A nanobody against 7,8-dihydroneopterin aldolase

The surface that this nanobody covers on the bacterial enzyme 7,8-dihydroneopterin aldolase consists of a helix, the loop that follows it, and neighbouring strands and loops. Every structure described here, and every gain, loss or tie in binding, comes from computation rather than measurement.

Target sequence: MTDKIIIQGLKTQCVIGDYEWERKRPQAVILNLELECDCKPAGLKDALEAGMVDYSQVTEKVLGFIETSSFHLIEALAEQVAHLCLNNFDIQGIRLRLSKPAALRATETVSVEIYRRKQ

Starting nanobody: QVQLVESGGGLVQPGGSLRLSCAASGFTVRNNLMYWVRQAPGKGPEWLSHMSRYLGITKYTDSVKGRFTISRDNAKNTLYLQMNSLKPDDTAVYYCVALDSEDPGLYYWGQGTQVTVSS

Here is the predicted structure of the unmutated complex.
Amino acid sequence: MTDKIIIQGLKTQCVIGDYEWERKRPQAVILNLELECDCKPAGLKDALEAGMVDYSQVTEKVLGFIETSSFHLIEALAEQVAHLCLNNFDIQGIRLRLSKPAALRATETVSVEIYRRKQ
Amino acid sequence: QVQLVESGGGLVQPGGSLRLSCAASGFTVRNNLMYWVRQAPGKGPEWLSHMSRYLGITKYTDSVKGRFTISRDNAKNTLYLQMNSLKPDDTAVYYCVALDSEDPGLYYWGQGTQVTVSS
């Protein structure tokens, strides 16, 4: 069994996309994270100790990374966010969905959803 | 009520320096993604520099990197732009812009401050 911490609807801005106008101004992005980690120790203690996953610290780290990034592909941004989380927090896996406004008028948004495990 | 008030603009000779200030009210500068944007006559807006929420990670466009420095004073709830080695091409109206923390499509703009660089 794998517990998880869910961060839903994390909203921010970054430069993302390959069109020339996309390279010059920020666009809204929405991120949903599922962090696989053992929630029982923190739940039993009603406290976070060193080494336990703190969703506020995850949020701050992820926002700092996204808000200063300028990837061309949402797949690349998503991959790097997943690696950031796996490398900096004690989680066994991460599922994330990243959405940006579509560059083309035929759709409103484009999203990628990935799952990565700690190796 | 959110307000952003820029100050510190003026007329300066090439090679000079100016420090712009953006006093914020109705929200906390640390808790919001903050930008400096300039608009020269006949040109579109140029997103110059920004500071990420919480951790305060900074980024600059190439045209100002090394010459301009964004900073904030959380106790005064104020964003700054230190502009050094000013060039005539830096002549523009400079805006402080904040991203709404709850609606990433919503930006708050100040009224702007004029910077004029000429001999």

Residues are numbered sequentially along each chain, not by an antibody scheme. At the outset, the binder's CDR2 loop lies along the target helix from Glu60 to Thr68, with binder Arg53 forming a salt bridge to target Glu67. CDR3 meets the target strands at Gln13 and Ala28. Each step is compared with the reference, the best design up to that point, and every substitution is in the binder.

The first step is L55V, in CDR2, where leucine rests against target Glu60. The prediction places it far below the reference, with no reliable bound arrangement. Valine is shorter and branches close to the backbone, so it may lose reach and sit awkwardly in the loop.

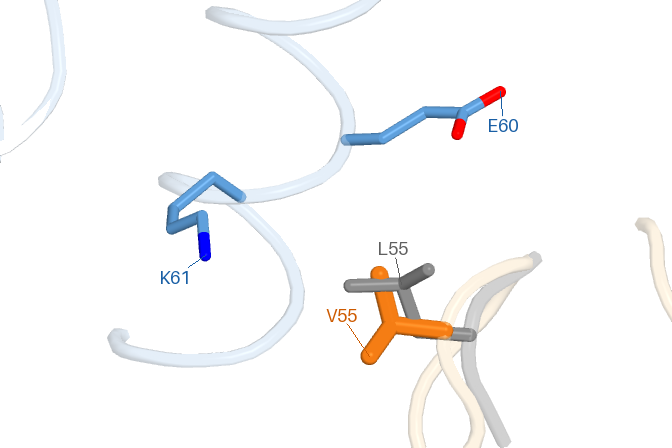
L55V near target Glu60 and Lys61, with the old side chain gray, the new one orange and target residues blue. Throughout, dashed lines are the polar contacts of just the one model drawn; the text follows the consensus of the predictions, so the two can differ.

The next step pairs S52Y with I57L. In CDR2, Ser52 lies against target Glu67, and Ile57 against Gly64 and Thr68. The binder bearing both is predicted to stick far worse and finds no settled position. A tyrosine ring probably overfills the space beside the helix, although the pair does not separate the two effects.

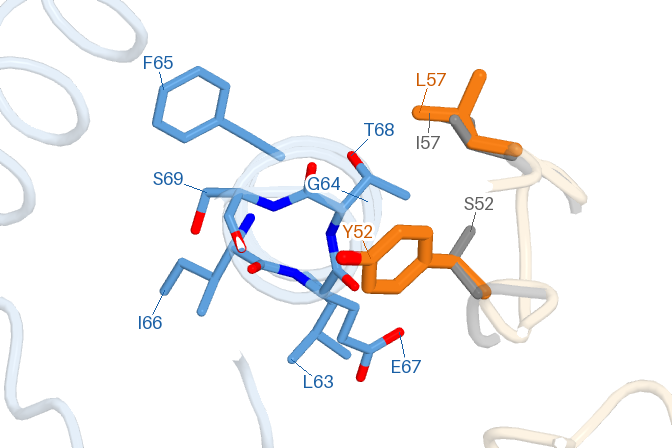
S52Y and I57L overlaid on the reference pose, beside target Leu63 to Ser69.

Y54W enlarges the CDR2 ring that touches target Glu60 and Leu63. The model expects binding to fall steeply and cannot place the variant with confidence. The contacts do not explain why tryptophan fares so poorly in this background.

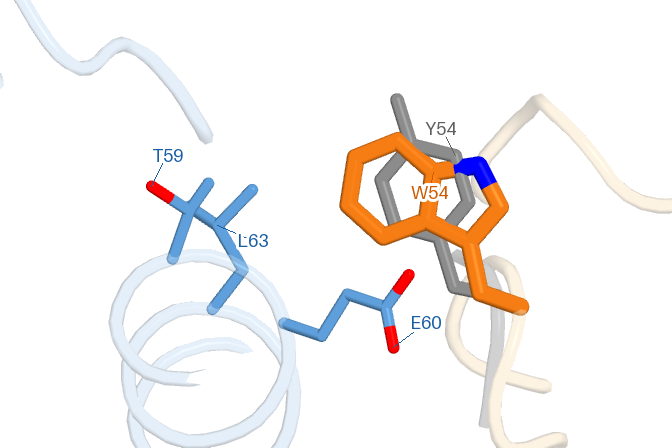
Y54W beside target Thr59, Glu60 and Leu63.

L99K changes a CDR3 leucine that leans on target Gln13. It is computed to lie far below the reference, again without a dependable complex. One possible reason is the cost of partly burying a charge with no acidic partner.

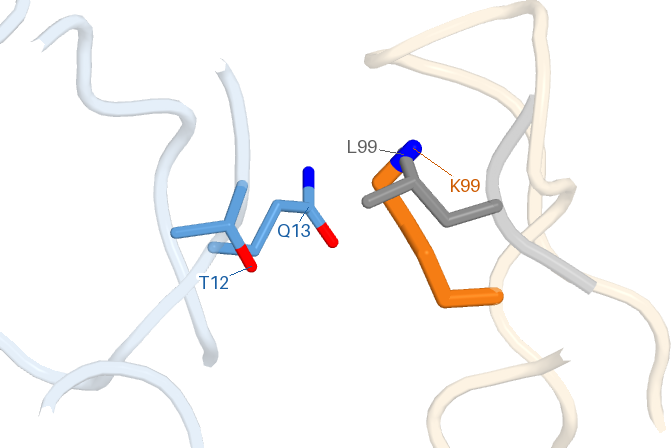
L99K beside target Thr12 and Gln13.

N31D alters a CDR1 asparagine with no lasting target contact. This binder is predicted to stick about as well as the reference, which stays unchanged. Aspartate makes no steady contact either, so its charge probably matters little here.

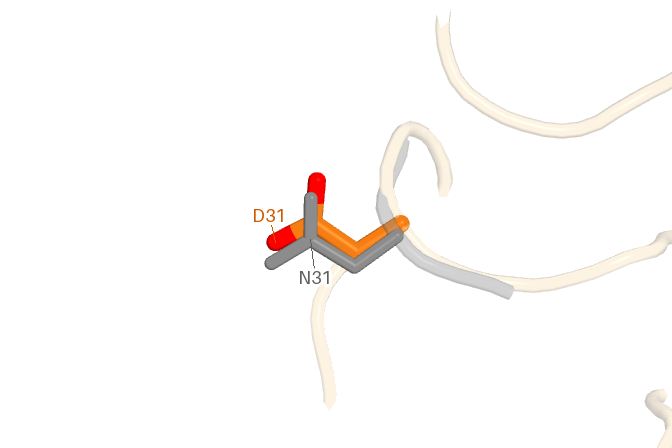
N31D, with no target residue near enough to be drawn.

The following step combines N31D, N32H, Y54G and L55D. Neither CDR1 asparagine holds the target, whereas Tyr54 covers target Glu60 and Leu63 and Leu55 also meets Glu60. Binding is expected to drop sharply, and no clear docking emerges. Removing the ring and putting an acid beside a glutamate are plausible causes, though neither is isolated.

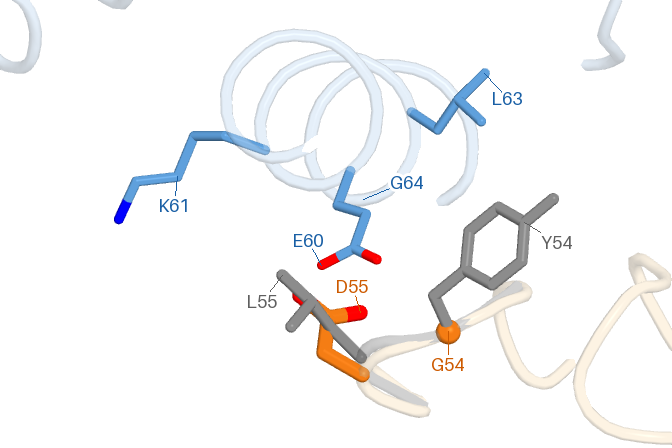
L55D and Y54G overlaid on the reference pose, near target Glu60, Lys61, Leu63 and Gly64.

N31D, H50R, I57L and G105Y then enter together. Asn31 is away from the target, His50 in CDR2 hydrogen-bonds to the backbone of target Glu67, Ile57 touches Gly64 and Thr68, and Gly105 in CDR3 only grazes Gln13. The prediction puts this design far above the reference, and all four substitutions are carried forward.

Arg50 lies against target Val15 and Thr68 and hydrogen-bonds to Ser70 and the backbones of Glu67 and Ser69. Arginine suits the end of a helix, where exposed carbonyls can accept its hydrogen bonds. Tyr105 covers target Ala28, Leu57 keeps Gly64, and Asp31 remains free. Elsewhere, binder Tyr35 gains a hydrogen bond to target Gln13 and Arg53 gains one to Thr12, while binder Lys59 loses its bonds to Thr68 and Ser70. The gain belongs to the set as a whole.

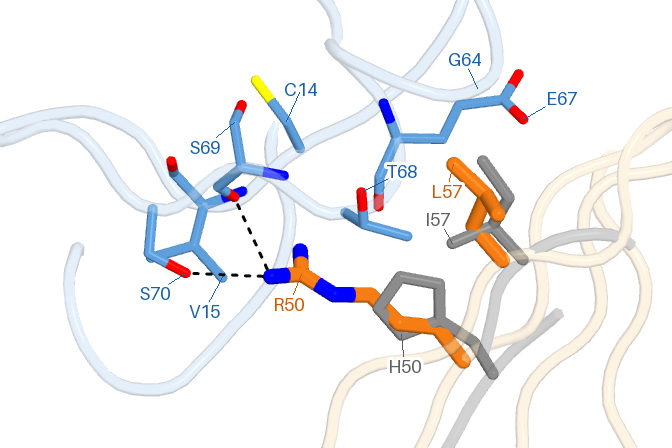
H50R and I57L beside target Val15, Gly64 and Glu67 to Ser70.

Y107R replaces a CDR3 tyrosine that touches and hydrogen-bonds to target Gln13. The variant is predicted to hold the target less well. Arginine keeps that bond and reaches the backbone of target Pro26, but comes close to target Arg25. Repulsion, together with the loss of the new Tyr35 and Arg53 hydrogen bonds, probably outweighs what is added.

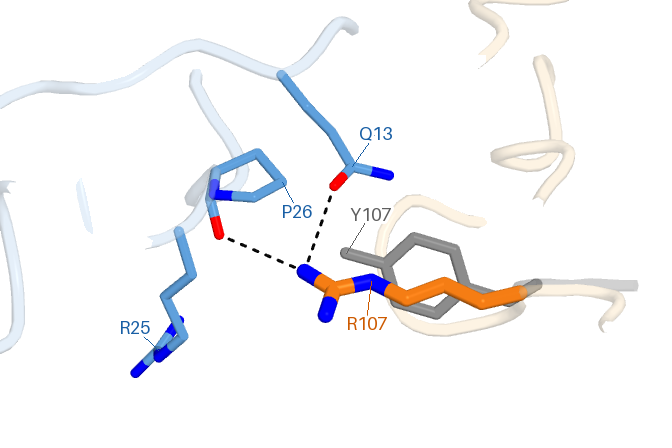
Y107R among target Gln13, Arg25 and Pro26.

S52F changes the serine that now nestles against target Gly64 and Glu67. The model expects a large fall in binding and offers no trustworthy placement. As with tyrosine, the ring seems too bulky for a position so near the helix.

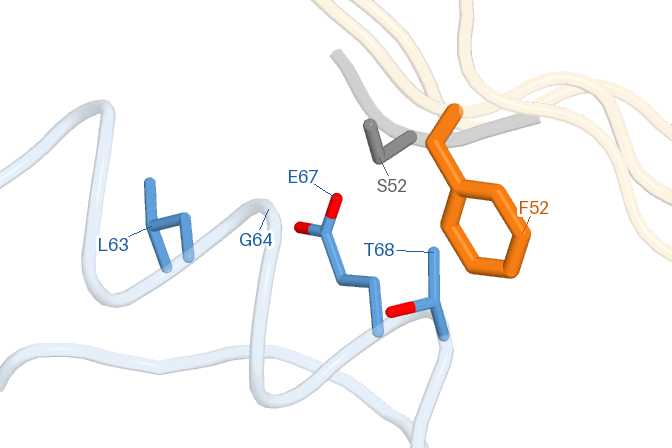
S52F beside target Leu63, Gly64, Glu67 and Thr68.

Y54W returns, now with L99A. Tyr54 touches target Glu60 and Leu63, and Leu99 touches Thr12 and Gln13. The pair is computed to rank above the reference, and both are kept. Trp54 extends its cover to target Thr59, while Ala99 only skims Gln13 and binder Tyr107 loses its bond to that residue. Since Y54W alone fared badly earlier, its value appears to depend on context, perhaps on the smaller residue 99 or the substitutions adopted in between.

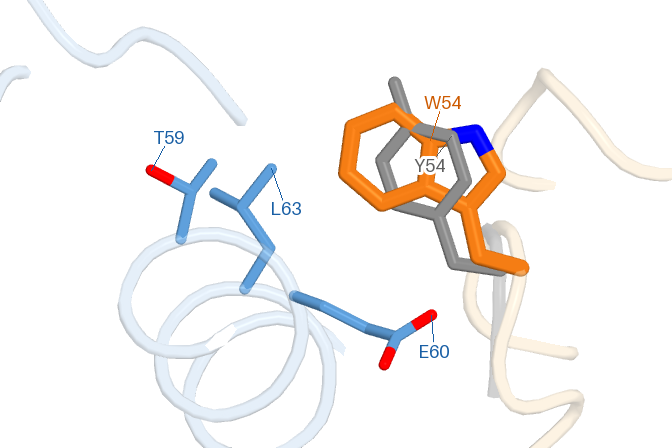
Y54W against target Thr59, Glu60 and Leu63.

Y35V and L57S shorten two side chains, CDR1 Tyr35 on target Pro26 and Leu57 on target Gly64. This binder is predicted to stick far worse, and its position becomes uncertain. Proline stacks well with aromatic rings, and glycine leaves a flat patch for a nonpolar partner, so either loss could be responsible.

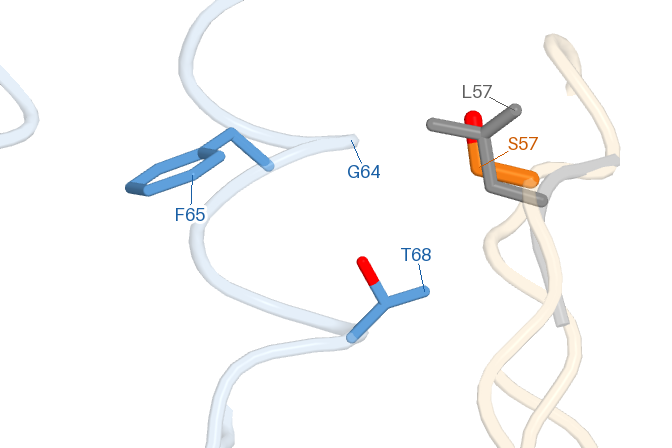
L57S near target Gly64, Phe65 and Thr68.

Another step joins R30Y, R53K, W54L and E102D. Arg30 in CDR1 and Glu102 in CDR3 merely brush target Glu60 and Lys11, respectively. Arg53 bonds to target Lys11, Thr12 and Glu67, and Trp54 spans Thr59, Glu60 and Leu63. Binding is expected to fall a long way. Lys53 keeps the salt bridge but loses the bonds to Lys11 and Thr12, Leu54 reaches only Glu60, and the other two remain marginal. The CDR2 losses are the likelier cause, suggesting that charge alone does not replace arginine's reach.

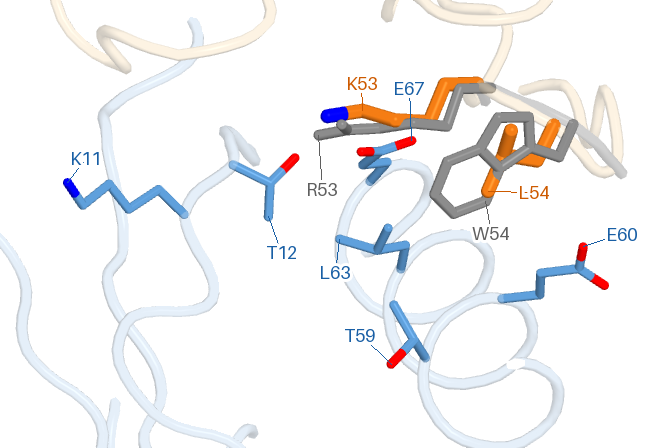
R53K and W54L with target Lys11, Thr12, Thr59, Glu60, Leu63 and Glu67.

P104K replaces a CDR3 proline that lies against target Lys11 and Ala28 and bonds through its backbone to Gln13. The calculation ranks it far below the reference. Lysine retains these contacts and binder Tyr107 regains its bond to Gln13, but Arg53 loses hold of target Thr12 and Leu63. A looser loop and a positive charge near target Lys11 may both contribute.

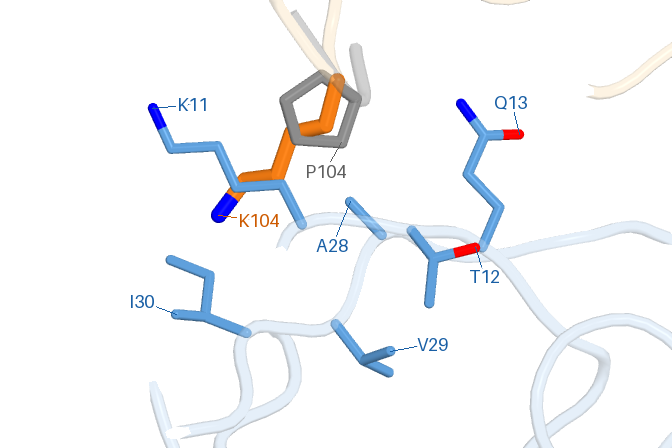
P104K near target Lys11, Thr12, Gln13 and Ala28.

L55A trims the leucine resting on target Glu60. The resulting binder is predicted to stick less well. Alanine hardly reaches the glutamate, which, together with the valine result, suggests that leucine's length is useful.

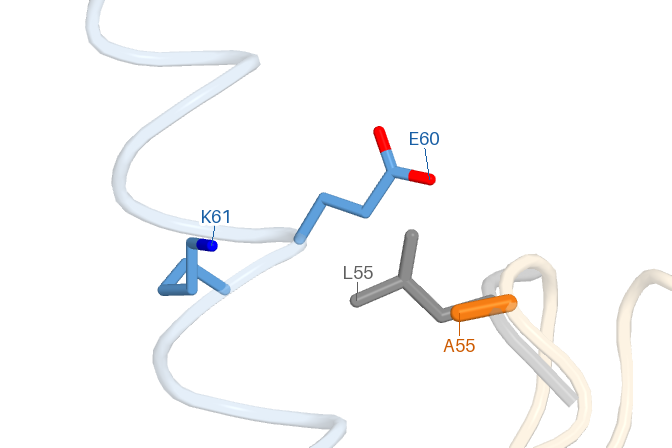
L55A near target Glu60 and Lys61.

R50H restores histidine where arginine engages target Val15 and Glu67 to Ser70. The model expects binding to decline. Histidine keeps only the bond to the Glu67 backbone, and binder Arg53 slips off Leu63, although Tyr105 gains target Pro101. This reversal isolates position 50 and supports a share for arginine in the earlier gain.

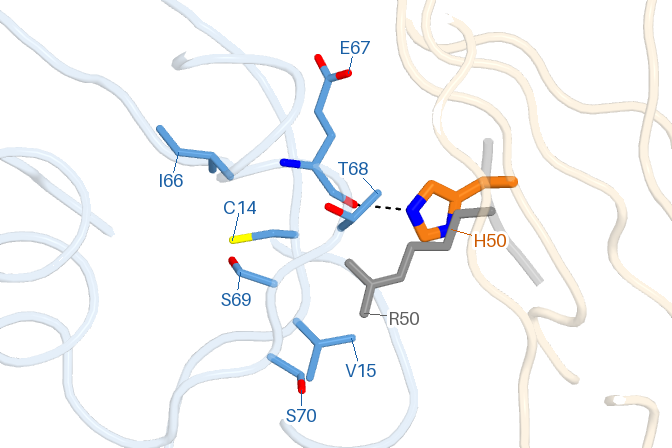
R50H beside target Val15 and Glu67 to Ser70.

R50Q, S52D, R53E and E102V come as a group. Arg50 holds the end of the target helix, Ser52 and Arg53 both meet Glu67, and Glu102 scarcely touches Lys11. The variant is computed to fall far below the reference, with no credible bound structure. Losing both arginines while bringing acids up to target Glu67 probably turns attraction into repulsion.

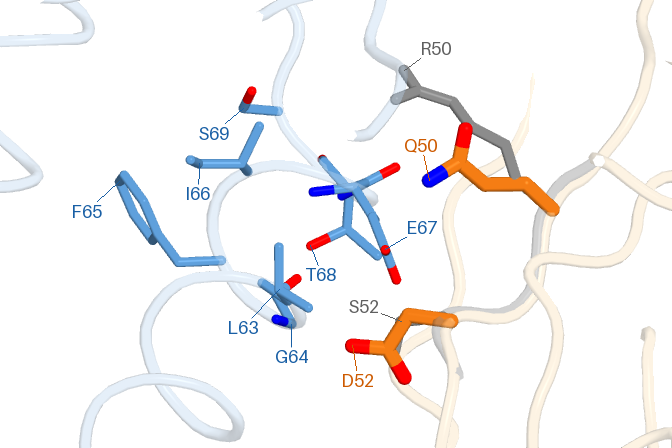
R50Q and S52D overlaid on the reference pose, along target Leu63 to Ser69.

S52Q puts a longer polar side chain where serine meets target Glu67. This binder is predicted to stick far worse and cannot be reliably positioned. Every replacement tried here is larger than serine, which points to a shortage of room.

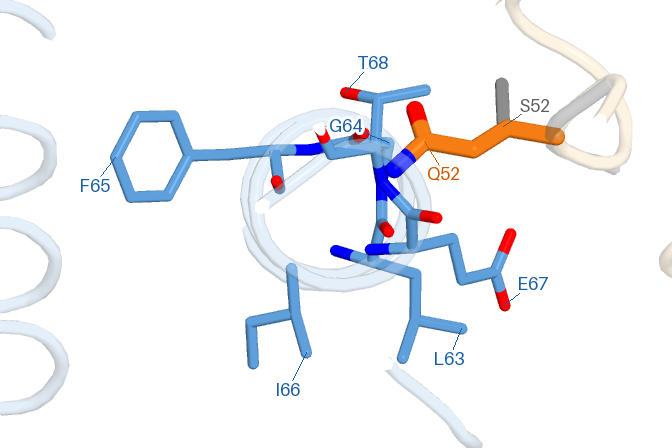
S52Q beside target Leu63 to Thr68.

Y107N changes a tyrosine that now rests on target Pro26. The model expects binding to rise, and the substitution joins the reference. Asparagine gives up Pro26 and restores a hydrogen bond to target Gln13. Arginine also made that bond, so the advantage probably lies in making it with a compact, neutral side chain near target Arg25.

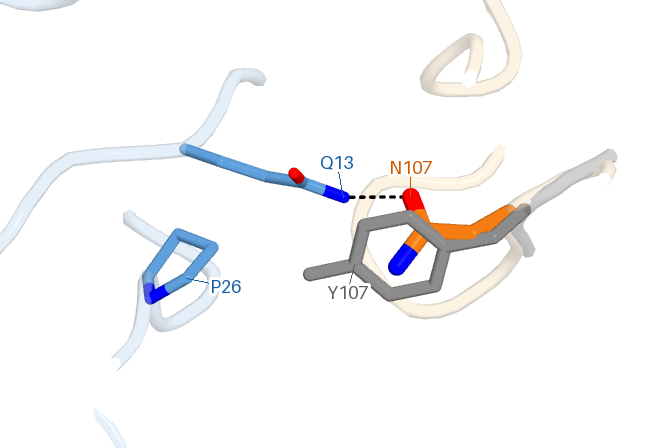
Y107N with target Gln13 and Pro26.

Y35L, R50K, T58S and Y105R are then combined. Tyr35 meets target Gln13 and Pro26, Arg50 holds the helix end, CDR2 Thr58 grazes Thr68, and Tyr105 covers Ala28 and Pro101. The prediction places the set far below the reference. Leu35 loses the bond to Gln13, and Lys50 keeps the backbone bonds but loses Val15, Thr68 and Ser70. Arg105 only brushes Ala28, Ser58 stays marginal, and binder Trp47 leaves target Arg25. These losses probably add up.

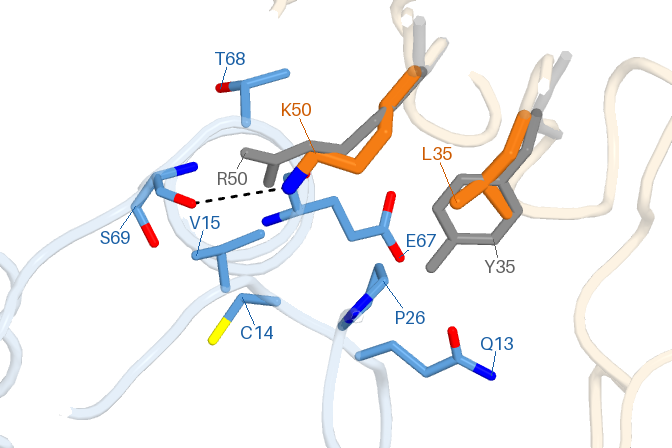
R50K and Y35L with target Gln13, Val15, Pro26 and Glu67 to Ser69.

The best design overall carries N31D, H50R, Y54W, I57L, L99A, G105Y and Y107N. It is predicted to bind far better than the starting nanobody, with a confidently modelled interface.

Final nanobody: QVQLVESGGGLVQPGGSLRLSCAASGFTVRDNLMYWVRQAPGKGPEWLSRMSRWLGLTKYTDSVKGRFTISRDNAKNTLYLQMNSLKPDDTAVYYCVAADSEDPYLNYWGQGTQVTVSS

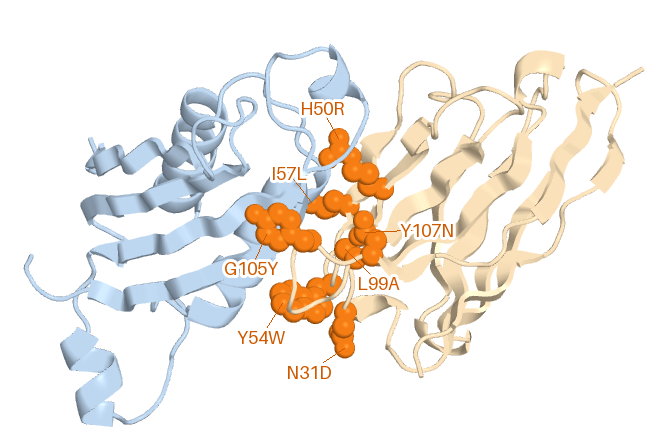
The final complex, with the target pale blue, the binder pale orange and the changed side chains as orange spheres.

Along the target helix, the predictions favor arginine at binder position 50 for the helix end, and at 53 to link Glu67 with the neighbouring strand. They favor a small serine at 52, leucine at 55, nonpolar cover for Gly64 at 57, and an aromatic ring at 54, with tryptophan succeeding only alongside other changes. Around target Gln13, Pro26 and Ala28, they favor tyrosines at binder positions 35 and 105, proline at 104 and asparagine at 107, with alanine accepted at 99. They disfavor bulk at 52, shorter side chains at 55, acids facing target Glu60 or Glu67, and new positive charges in CDR3.